# Binder round notes: the RecT recombinase site

One tyrosine gives this site its character. It borders a greasy groove formed by helices and strands, with an arginine close by, so a binder has to offer aromatic and aliphatic surface while also satisfying polar and positively charged neighbours. The target is RecT from Bacilli, a recombinase that pairs DNA strands. The binder is a 94-residue helical minibinder. All structures and binding outcomes below were computed; nothing was measured at the bench.

Target sequence: MATNSTLKNQIANKKQGNNSVGKAQGTTMKQLLASPAVMNRFEEVLGKRANQFTASILSLYNSEKMLQKAEPMSVISSAMIAATLDLPVDKNLGYAWIVPYGGKAQFQMGYKGYIQLALRTGQYRNINVIEVYEGELQSFNRLTEEIELDFDARASDKVIGYTGFFELINGFRKTVYWSKEEIEKHKKKFSKSDFGWKKDYDAMAKKTVIRNLLNKWGILSIDMQKSVVSDNKVGSSDVDHLGEADDNIIDGDYTEVDESQSAEDDSGQTDFDVNA

Starting binder, the first baseline: SEAEARREFLRELKFLFFRFFLEYDDFDFDGDDDDDDDDDREIYELAQEIEEQMKKVLIYLFFGPGPLDPEWVETNFDDIIEKLDELEEKIEKL

Here is the predicted structure of the unmutated complex.
């Protein structure tokens, strides 16, 4: 049973006699996130949303026993990454996660996070990735990557593949289709952990497809836009417009209702042992 | 202002994180030593270097005392970009 004066004395003694490690052990995550230095920085990045964001981090931290065992600064650095990317870490939304791994918290991005970051560049009119069910695929031209889907022709709930699409504001459009077989080949070649795939196979497959689409064909790079425009300091104004243009971005509302990715929060620790 | 410079650097760091996550997924590579494939280990180790360096800059921009040292930040960004180019090349060879 600690009183306020007892707590103040404990904090003062640790500040006097300890380096930063002892301070981290004696200070709660709530106190770390509420500190003026931490809060001021989150407010600079997130503005009015800083309190809601830090409350979300604290709620996640208190609900996850394995995250509570992680090094506190790894949780804070993961939260800082999420704040810098302006991605919510609510596990039910599927944008991003903070997961325990090897005694440290790690930031992980979901496929909705990639879509959101692409849209925030201001270069995408539309972007989406979806499952393709048995019967829906009418044709796919492997050379041109032209695809014809008939969603009314769905024969079953069996997923046969995944398709990703974007349209840039300049009119360039790109579609990719990955069969379930191609997803399995990619998983076997590159994925060294089954953890995410076991929790939500469809989410991981959509992540694979959207990453491939954006990496090969997308405008990732404010660099090209910044190089042309920001050479005269106009680019910092344009970046502010990108931050404010969230309302102007066509968010590709086609399948975001289907993005129920609530199952990823409990499962990261054992599959992600990192040899130190 | 120093706050404006810090925000500008955070925006550039946001882009570097986005590029990194597009090139590398922690689930696709790990440092598991029971795999004898040296290419996978090299990719994992380079990715860890990049991520730690980006986190170092992030912590500096969030908590670093003033005055801000822009040359230090820009040097780290150049280093990160060079490593991201190397990482992309290594992954393309797989």
């Amino acid at each position: 049973m600690a009183t306020n004066s007892t707590l103040k004395n404990q904090i003062a003694n640790k500040k006097q006699g300890n380096n930063s490690v002892g301070k981290a052990q004696g200070t709660t995550m709530k106190q770390l996130l509420a500190s003026p230095a931490v809060m001021n920085r989150f407010e600079e990045v997130l503005g009015k949303r800083a309190n809601q964001f830090t409350a979300s981090i604290l709620s996640l931290y208190n609900s996850e026993k394995m995250l509570q065992k992680a090094e506190p600064m790894s949780v804070i650095s993961s939260a800082m990454i999420a704040a810098t990317l302006d991605l919510p870490v609510d596990k039910n939304l599927g944008y991003a996660w903070i997961v325990p791994y090897g005694g440290k918290a790690q930031f992980q991005m979901g496929y909705k996070g990639y879509i959101q970051l692409a849209l925030r560049t201001g270069q995408y009119r539309n972007i989406n990735v979806i499952e393709v069910y048995e019967g829906e695929l009418q044709s796919f031209n492997r050379l041109t990557e032209e695809i014809e889907l008939d969603f009314d022709a769905r024969a079953s709930d069996k997923v046969i593949g995944y398709t990703g699409f974007f349209e840039l504001i300049n009119g360039f459009r790109k579609t990719v289709y990955w069969s379930k077989e191609e997803i399995e080949k990619h998983k076997k070649k590159f994925s060294k952990s089954d953890f995410g795939w076991k929790k939500d196979y469809d989410a991981m497959a959509k992540k694979t497809v959207i990453r491939n689409l954006l990496n090969k064909w997308g405008i990732l790079s404010i660099d090209m836009q910044k190089s042309v425009v920001s050479d005269n300091k106009v680019g910092s104004s344009d970046v502010d417009h990108l931050g404010e243009a969230d309302d102007n971005i066509i968010d590709g509302d086609y399948t975001e209702v289907d993005e129920s990715q609530s199952a990823e929060d409990d499962s990261g620790q054992t599959d992600f042992d990192v040899n130190a | 202002s120093e706050a404006e410079a810090r925000r500008e650097f955070l925006r550039e760091l946001k882009f570097l994180f986005f590029r990194f996550f597009l090139e590398y997924d922690d689930f696709d590579f790990d440092g598991d030593d029971d795999d004898d494939d040296d290419d996978d280990r090299e990719i994992y180790e380079l990715a860890q270097e990049i991520e730690e360096q980006m986190k170092k800059v992030l912590i500096y921009l969030f908590f670093g005392p003033g005055p801000l040292d822009p040359e230090w930040v820009e040097t780290n960004f150049d280093d990160i970009i060079e490593k991201l180019d190397e990482l992309e090349e290594k992954i393309e060879k797989l």

The tyrosine is the target's Y114 and the arginine its R211. In the starting model, the binder's F21, on helix 1, sat against Y114 along with I81, L85, F107 and M109. Helix 2 of the binder covered the target's V38, M80 and I81, and acidic binder residues faced K192, K207 and R211.

## 1. E12Q + Y44R + F63M

The E12Q + Y44R + F63M substitution was predicted to enhance affinity for the target, and all three swaps joined the baseline. F63, on helix 2, had rested on the target's V38, I76 and M80. M63 kept V38 and M80, let go of I76, and added L32 and M73. Q12 and R44 made no lasting contact. Methionine's flexible, nonpolar chain probably suited this pocket, though the three swaps were never separated.

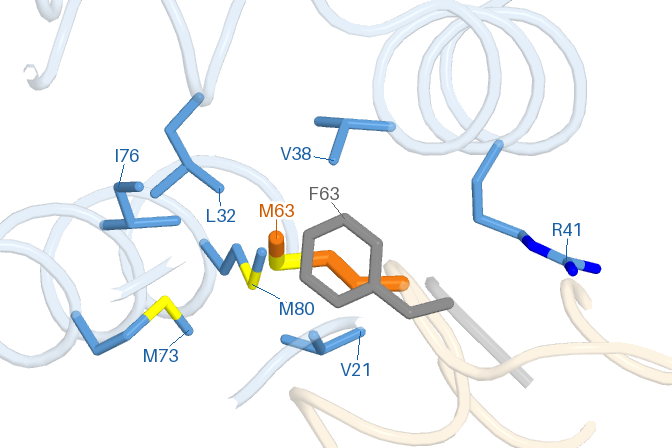
F63M in close-up, with the old side chain gray, the new one orange and the target's residues blue, including V38, M73, I76 and M80. These views use one predicted model apiece and draw its polar contacts as dashes; the discussion ignores those that don't recur across predictions.

## 2. F18R + F21E + Y60I

Under F18R + F21E + Y60I, predicted affinity moved sharply downward, and the baseline stayed put. On helix 1, F18 had met the target's Y114, L117 and L220, while F21 had covered I81, F107, M109 and Y114. Y60, on helix 2, touched nothing on the target. The model could no longer place this variant reliably, so its new contacts can't be read. The likely reason is that two charged side chains replaced phenylalanines in a largely nonpolar groove.

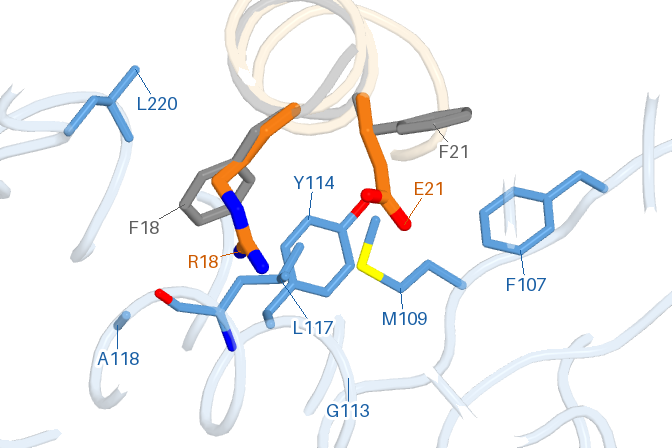
F18R and F21E, laid onto the earlier design's pose, near the target's F107, M109, Y114, L117 and L220.

## 3. F21W + D69S

The F21W + D69S variant showed reduced predicted binding to the target, so the baseline was kept. W21 held every contact F21 had made, including its backbone hydrogen bonds to the target's Y114 and R211, and added L85. The loop residue at 69 met nothing on the target before or after. M63 lost V38 as the binder resettled. Tryptophan's extra bulk may have been hard to accommodate, but the contacts at position 21 don't show a cost.

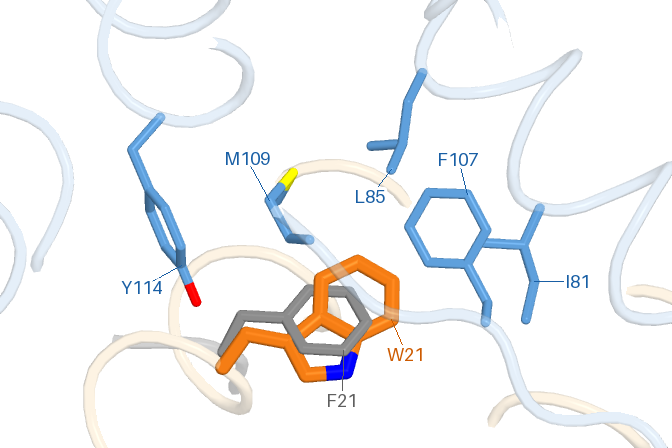
F21W beside the target's I81, L85, F107, M109 and Y114.

## 4. F21W + L22F + L94M

Carrying F21W + L22F + L94M, the complex with the target appeared far less stable than the baseline in the model, and the swaps were dropped. This time W21 lost Y114 and both backbone hydrogen bonds. F22, next along helix 1, gained the target's R211, N215 and L220 while keeping Y114 and L214. M94, near the binder's end, leaned on F190. R7 lost its contacts with E44 and V45. Two larger aromatic side chains side by side may have crowded the groove; the round can't divide the blame.

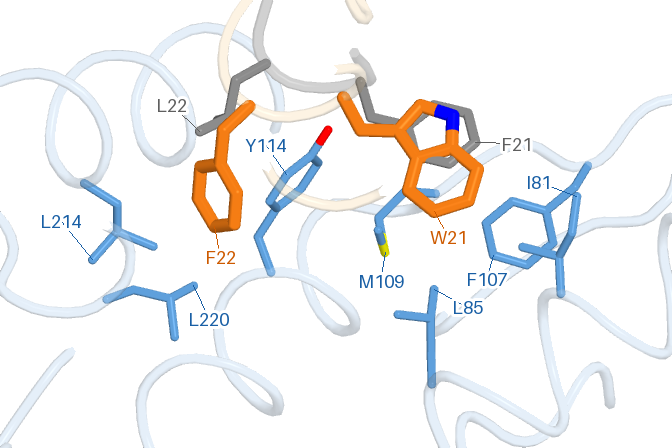
F21W and L22F around the target's F107, M109, Y114, L214 and L220.

## 5. E23L + K55I

Entry for the E23L + K55I variant of this binder. Verdict: equivalent binder, by prediction; the baseline did not change. E23, near the end of helix 1, had only grazed the target's R211 and N215, and L23 formed a backbone hydrogen bond to R211. On helix 2, K55 and I55 both lay against I81. The long carbon chain of lysine can cover a nonpolar neighbour much as isoleucine does, which may be why little changed.

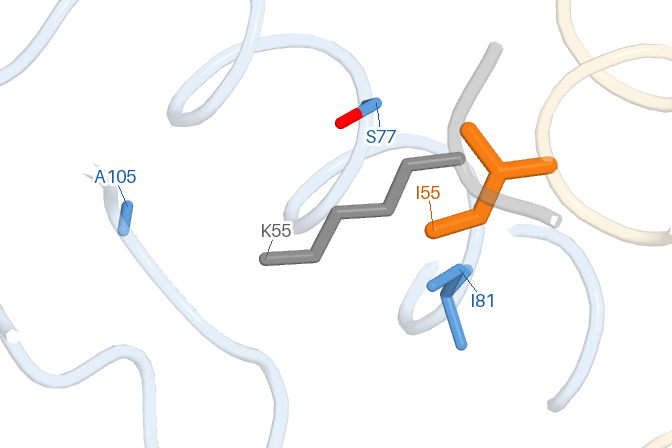
K55I next to the target's S77, I81 and A105.

## 6. R7A + E23R + F27N

What the R7A + E23R + F27N variant did to predicted binding, relative to the baseline, was essentially nothing, and it was not carried forward. R7, on helix 1, had hydrogen-bonded through its side chain to the backbone of the target's E44 and rested on V45; A7 reached neither. R23 settled on N215. The loop residue F27 had touched Q108, whereas N27 touched M204. The loss at position 7 may have been offset elsewhere, but the contacts don't settle it.

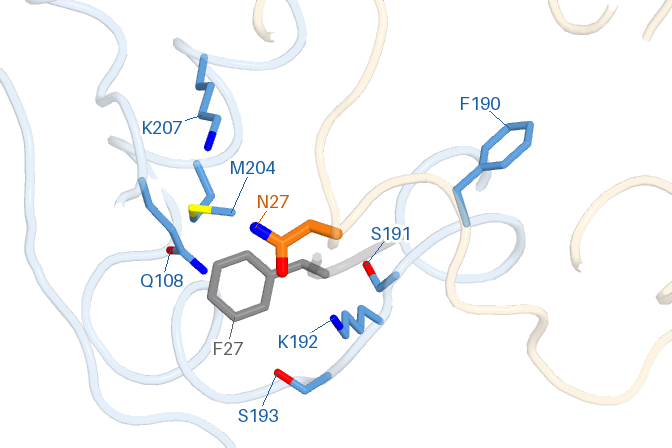
F27N among the target's Q108, F190, K192, M204 and K207.

## 7. R19Y + Y24E + F62W

The R19Y + Y24E + F62W substitution was predicted to reduce affinity for the target by a large margin, leaving the baseline as it was. On helix 2, F62 had nestled against the target's F42, V45 and M80. W62 kept these, added R41 and A83, and hydrogen-bonded to T84. Y19 found Q225, and E24 only brushed K192. Contacts at A3 and R7 vanished. The larger tryptophan may have pushed the helices out of register, since its own contact list grew; the other two swaps remain possible causes.

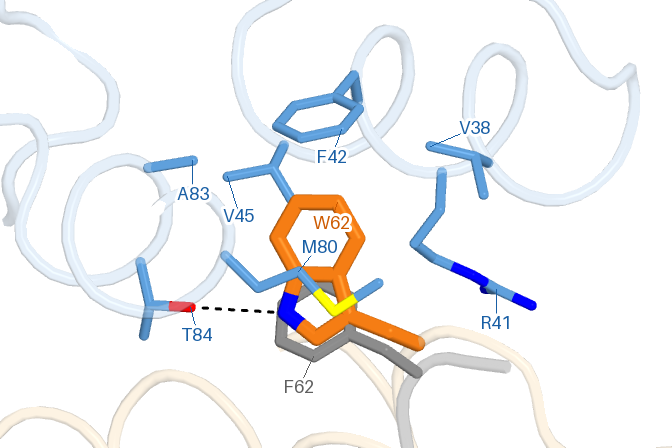
F62W surrounded by the target's R41, F42, V45, M80, A83 and T84.

## 8. F29L + G31A

Under F29L + G31A, predicted affinity did not move, and the baseline stood. F29, in the loop between helices 1 and 2, had lain against the target's F190, and L29 met it only lightly. G31 had skimmed K192; A31 did not touch the target. M63 also lost M73. The aromatic ring at position 29 seems to have contributed little, perhaps because leucine is still nonpolar.

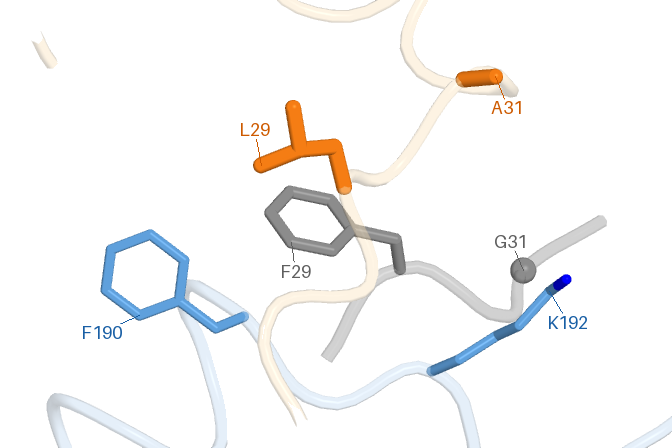
F29L and G31A near the target's F190 and K192.

## 9. K14R + Y24F + F27I

The K14R + Y24F + F27I variant showed unchanged predicted binding to the target, so none of its swaps was kept. On helix 1, K14 had rested on the target's T84 and L85. R14 kept L85 but came near R120, another positive charge. F24 grazed R211 just as Y24 had, and I27 left Q108 for a light touch on F190. Swapping one long, positively charged side chain for another is a mild change, which fits the flat result.

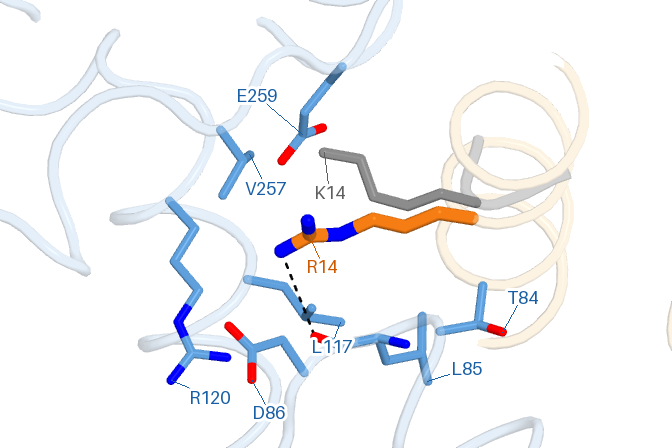
K14R with the target's T84, L85, L117 and R120.

## 10. F18L + F21M + I59K

Carrying F18L + F21M + I59K, the complex with the target appeared less stable than the baseline in the model, and the baseline was retained. L18 touched L85 and L117 but no longer Y114 or L220. M21 kept F107 and M109, lost side-chain packing against I81 and Y114, and gained L85. On helix 2, I59 had sat on M73 and S77, where K59 made only glancing contacts. Lost nonpolar and aromatic surface is a reasonable explanation, spread over three positions.

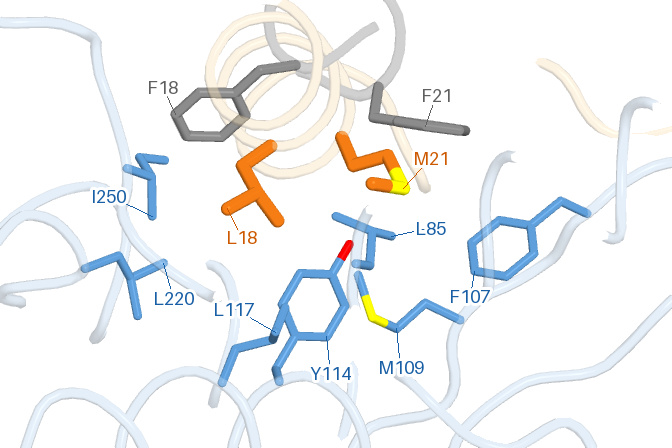
F18L and F21M beside the target's L85, F107, M109, Y114 and L117.

## 11. F21L + D79F

Entry for the F21L + D79F variant of this binder. Verdict: impaired binder, by prediction; the baseline held. L21 kept the target's M109 and Y114 and both backbone hydrogen bonds, but lost I81 and F107. Position 79, on helix 3, met nothing on the target in either form. D40 gained a salt bridge with K192, while A3, R7 and F29 each lost a contact. Leucine is smaller than phenylalanine and has no ring, so it probably filled the groove less well.

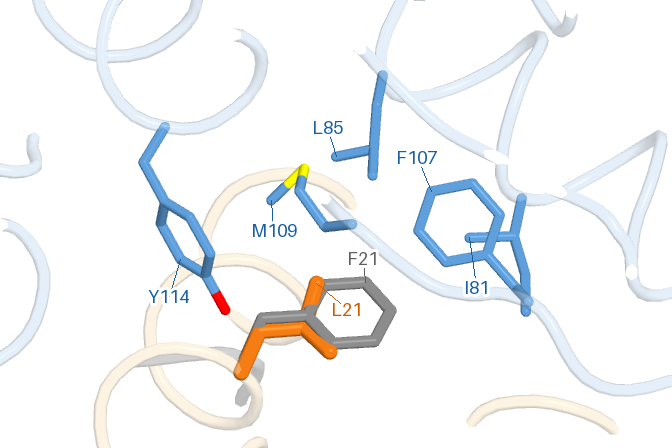
F21L against the target's I81, L85, F107, M109 and Y114.

## 12. Y60I + D69E

What the Y60I + D69E variant did to predicted binding, relative to the baseline, was essentially nothing, and the baseline remained. Neither position touched the target before or after. Small changes appeared elsewhere: L10 reached T84, and M63 lost M73. With both side chains away from the interface, a flat result is unsurprising. It also makes Y60I an unlikely main cause of the collapse in round 2.

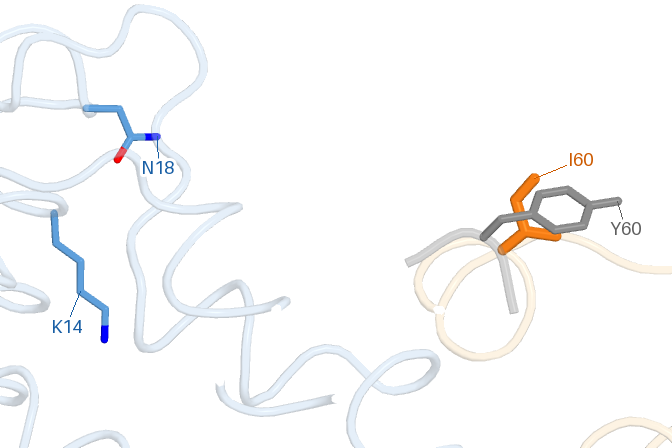
Y60I, drawn with the target's K14 and N18.

## 13. D30E + T75R + L94M

The D30E + T75R + L94M substitution was predicted to be neutral with respect to affinity for the target, and it was set aside. D30, in the loop before helix 2, had hydrogen-bonded to the target's Y101. E30 instead lay against S193, with backbone hydrogen bonds to K192 and S193. R75 met nothing, and M94 rested on F190. The loop may simply have exchanged one set of polar contacts for another.

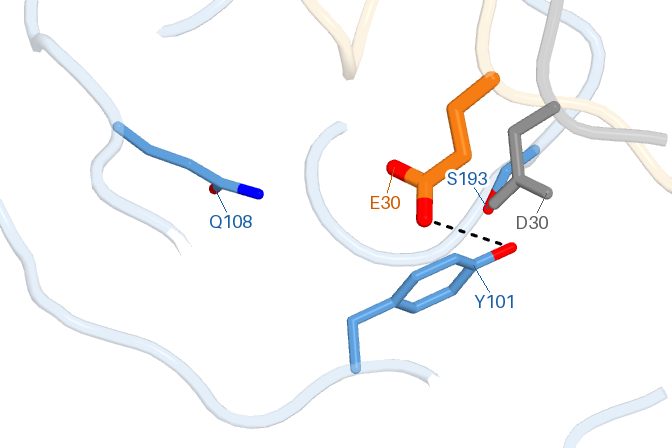
D30E near the target's Y101, Q108 and S193.

## 14. R6L + F17L + L58F

Under R6L + F17L + L58F, predicted affinity moved downward by a wide margin, and the baseline was unchanged. R6, on helix 1, had lain along the target's R41 despite their like charges; L6 only grazed it. L17 kept I81 and added L85. On helix 2, F58 kept M80 and I81 and added T84. Contacts at A3 and R7 disappeared. The bulkier F58 may have strained the helix packing, but three swaps at once leave the cause open.

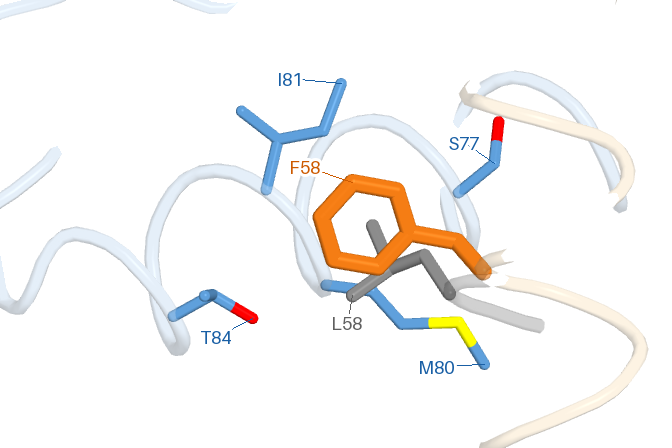
L58F beside the target's S77, M80, I81 and T84.

## 15. Y24F + D25E + L94Q

The Y24F + D25E + L94Q variant showed unchanged predicted binding to the target, and the baseline stayed in place. D25, just after helix 1, had formed a salt bridge with the target's K207, and E25 preserved it. F24 still brushed R211, and Q94 still brushed F190. Keeping the negative charge at position 25 probably explains much of the tolerance.

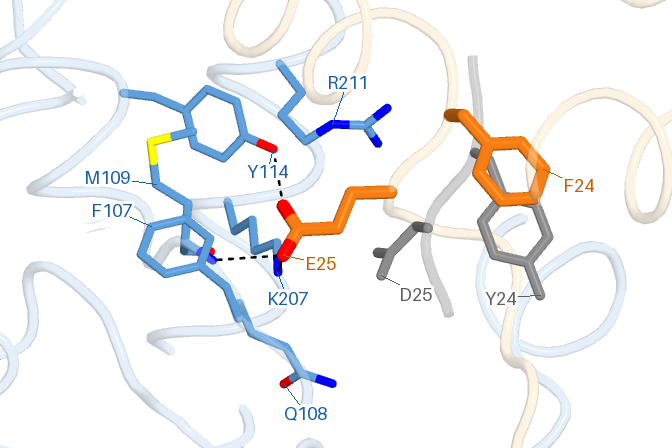
Y24F and D25E near the target's M109, Y114, K207 and R211.

## 16. F18I + L58N

Carrying F18I + L58N, the complex with the target appeared more stable than the baseline in the model, and both swaps were adopted. I18 met L85 and L117, giving up Y114 and L220. N58 lost I81 but stayed on M80, hydrogen-bonding through its side chain to that residue's backbone and also to T84. The new polar contacts at position 58 are a plausible source of the gain. L18 had touched the same two target residues in round 10, in a variant that fell, so the contacts alone don't explain position 18.

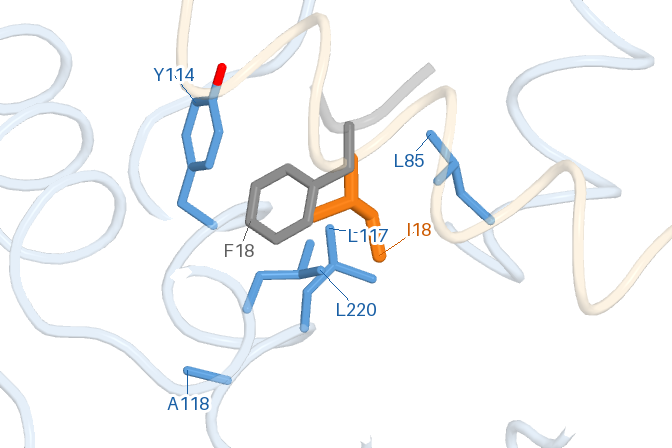
F18I with the target's L85, Y114, L117 and L220.

## The overall best

The round 16 design was the overall best, predicted to bind better than the start. It carries E12Q, F18I, Y44R, L58N and F63M.

Final binder: SEAEARREFLRQLKFLFIRFFLEYDDFDFDGDDDDDDDDDREIRELAQEIEEQMKKVNIYLFMGPGPLDPEWVETNFDDIIEKLDELEEKIEKL

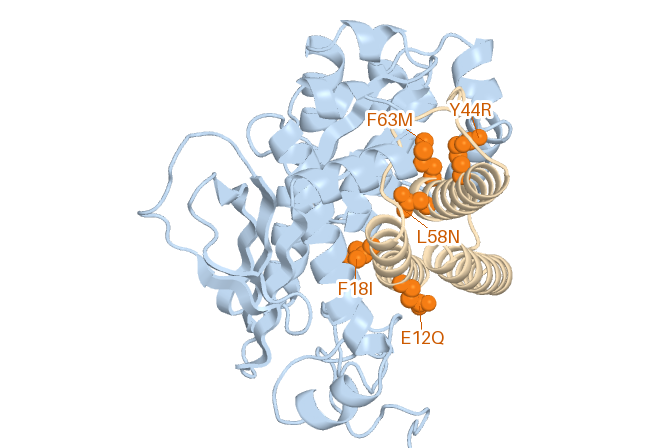
The whole final complex, with the target pale blue, the binder pale orange and the side chains that differ from the start shown as orange spheres.

## What this target wants from a binder

The predictions favor a nonpolar core on helix 1 with phenylalanine at position 21, against the target's I81, L85, F107, M109 and Y114. Glutamate, tryptophan, methionine and leucine there all came in variants that fell, though always with other swaps. Position 18 appears to accept isoleucine as well as phenylalanine; arginine belonged to the round that collapsed. L22 is best left alone, on thin evidence.

On helix 2, the predictions favor F62 against F42, V45 and M80, methionine at 63 near V38 and M80, and asparagine at 58, where it can hydrogen-bond with T84 and the backbone of M80. Larger aromatics at 58 and 62 appeared only in sharply weaker variants, again in company.

Around the rim, an acidic residue at 25 suits K207, and D36 and D40 pair with K192 in the final model. Positions 23, 24, 27, 29 and 94 tolerated several changes in neutral rounds, so they look like poorer places to seek large gains. Above all, the predictions advise against putting charge into the groove around Y114, or assuming that more contacts mean tighter binding.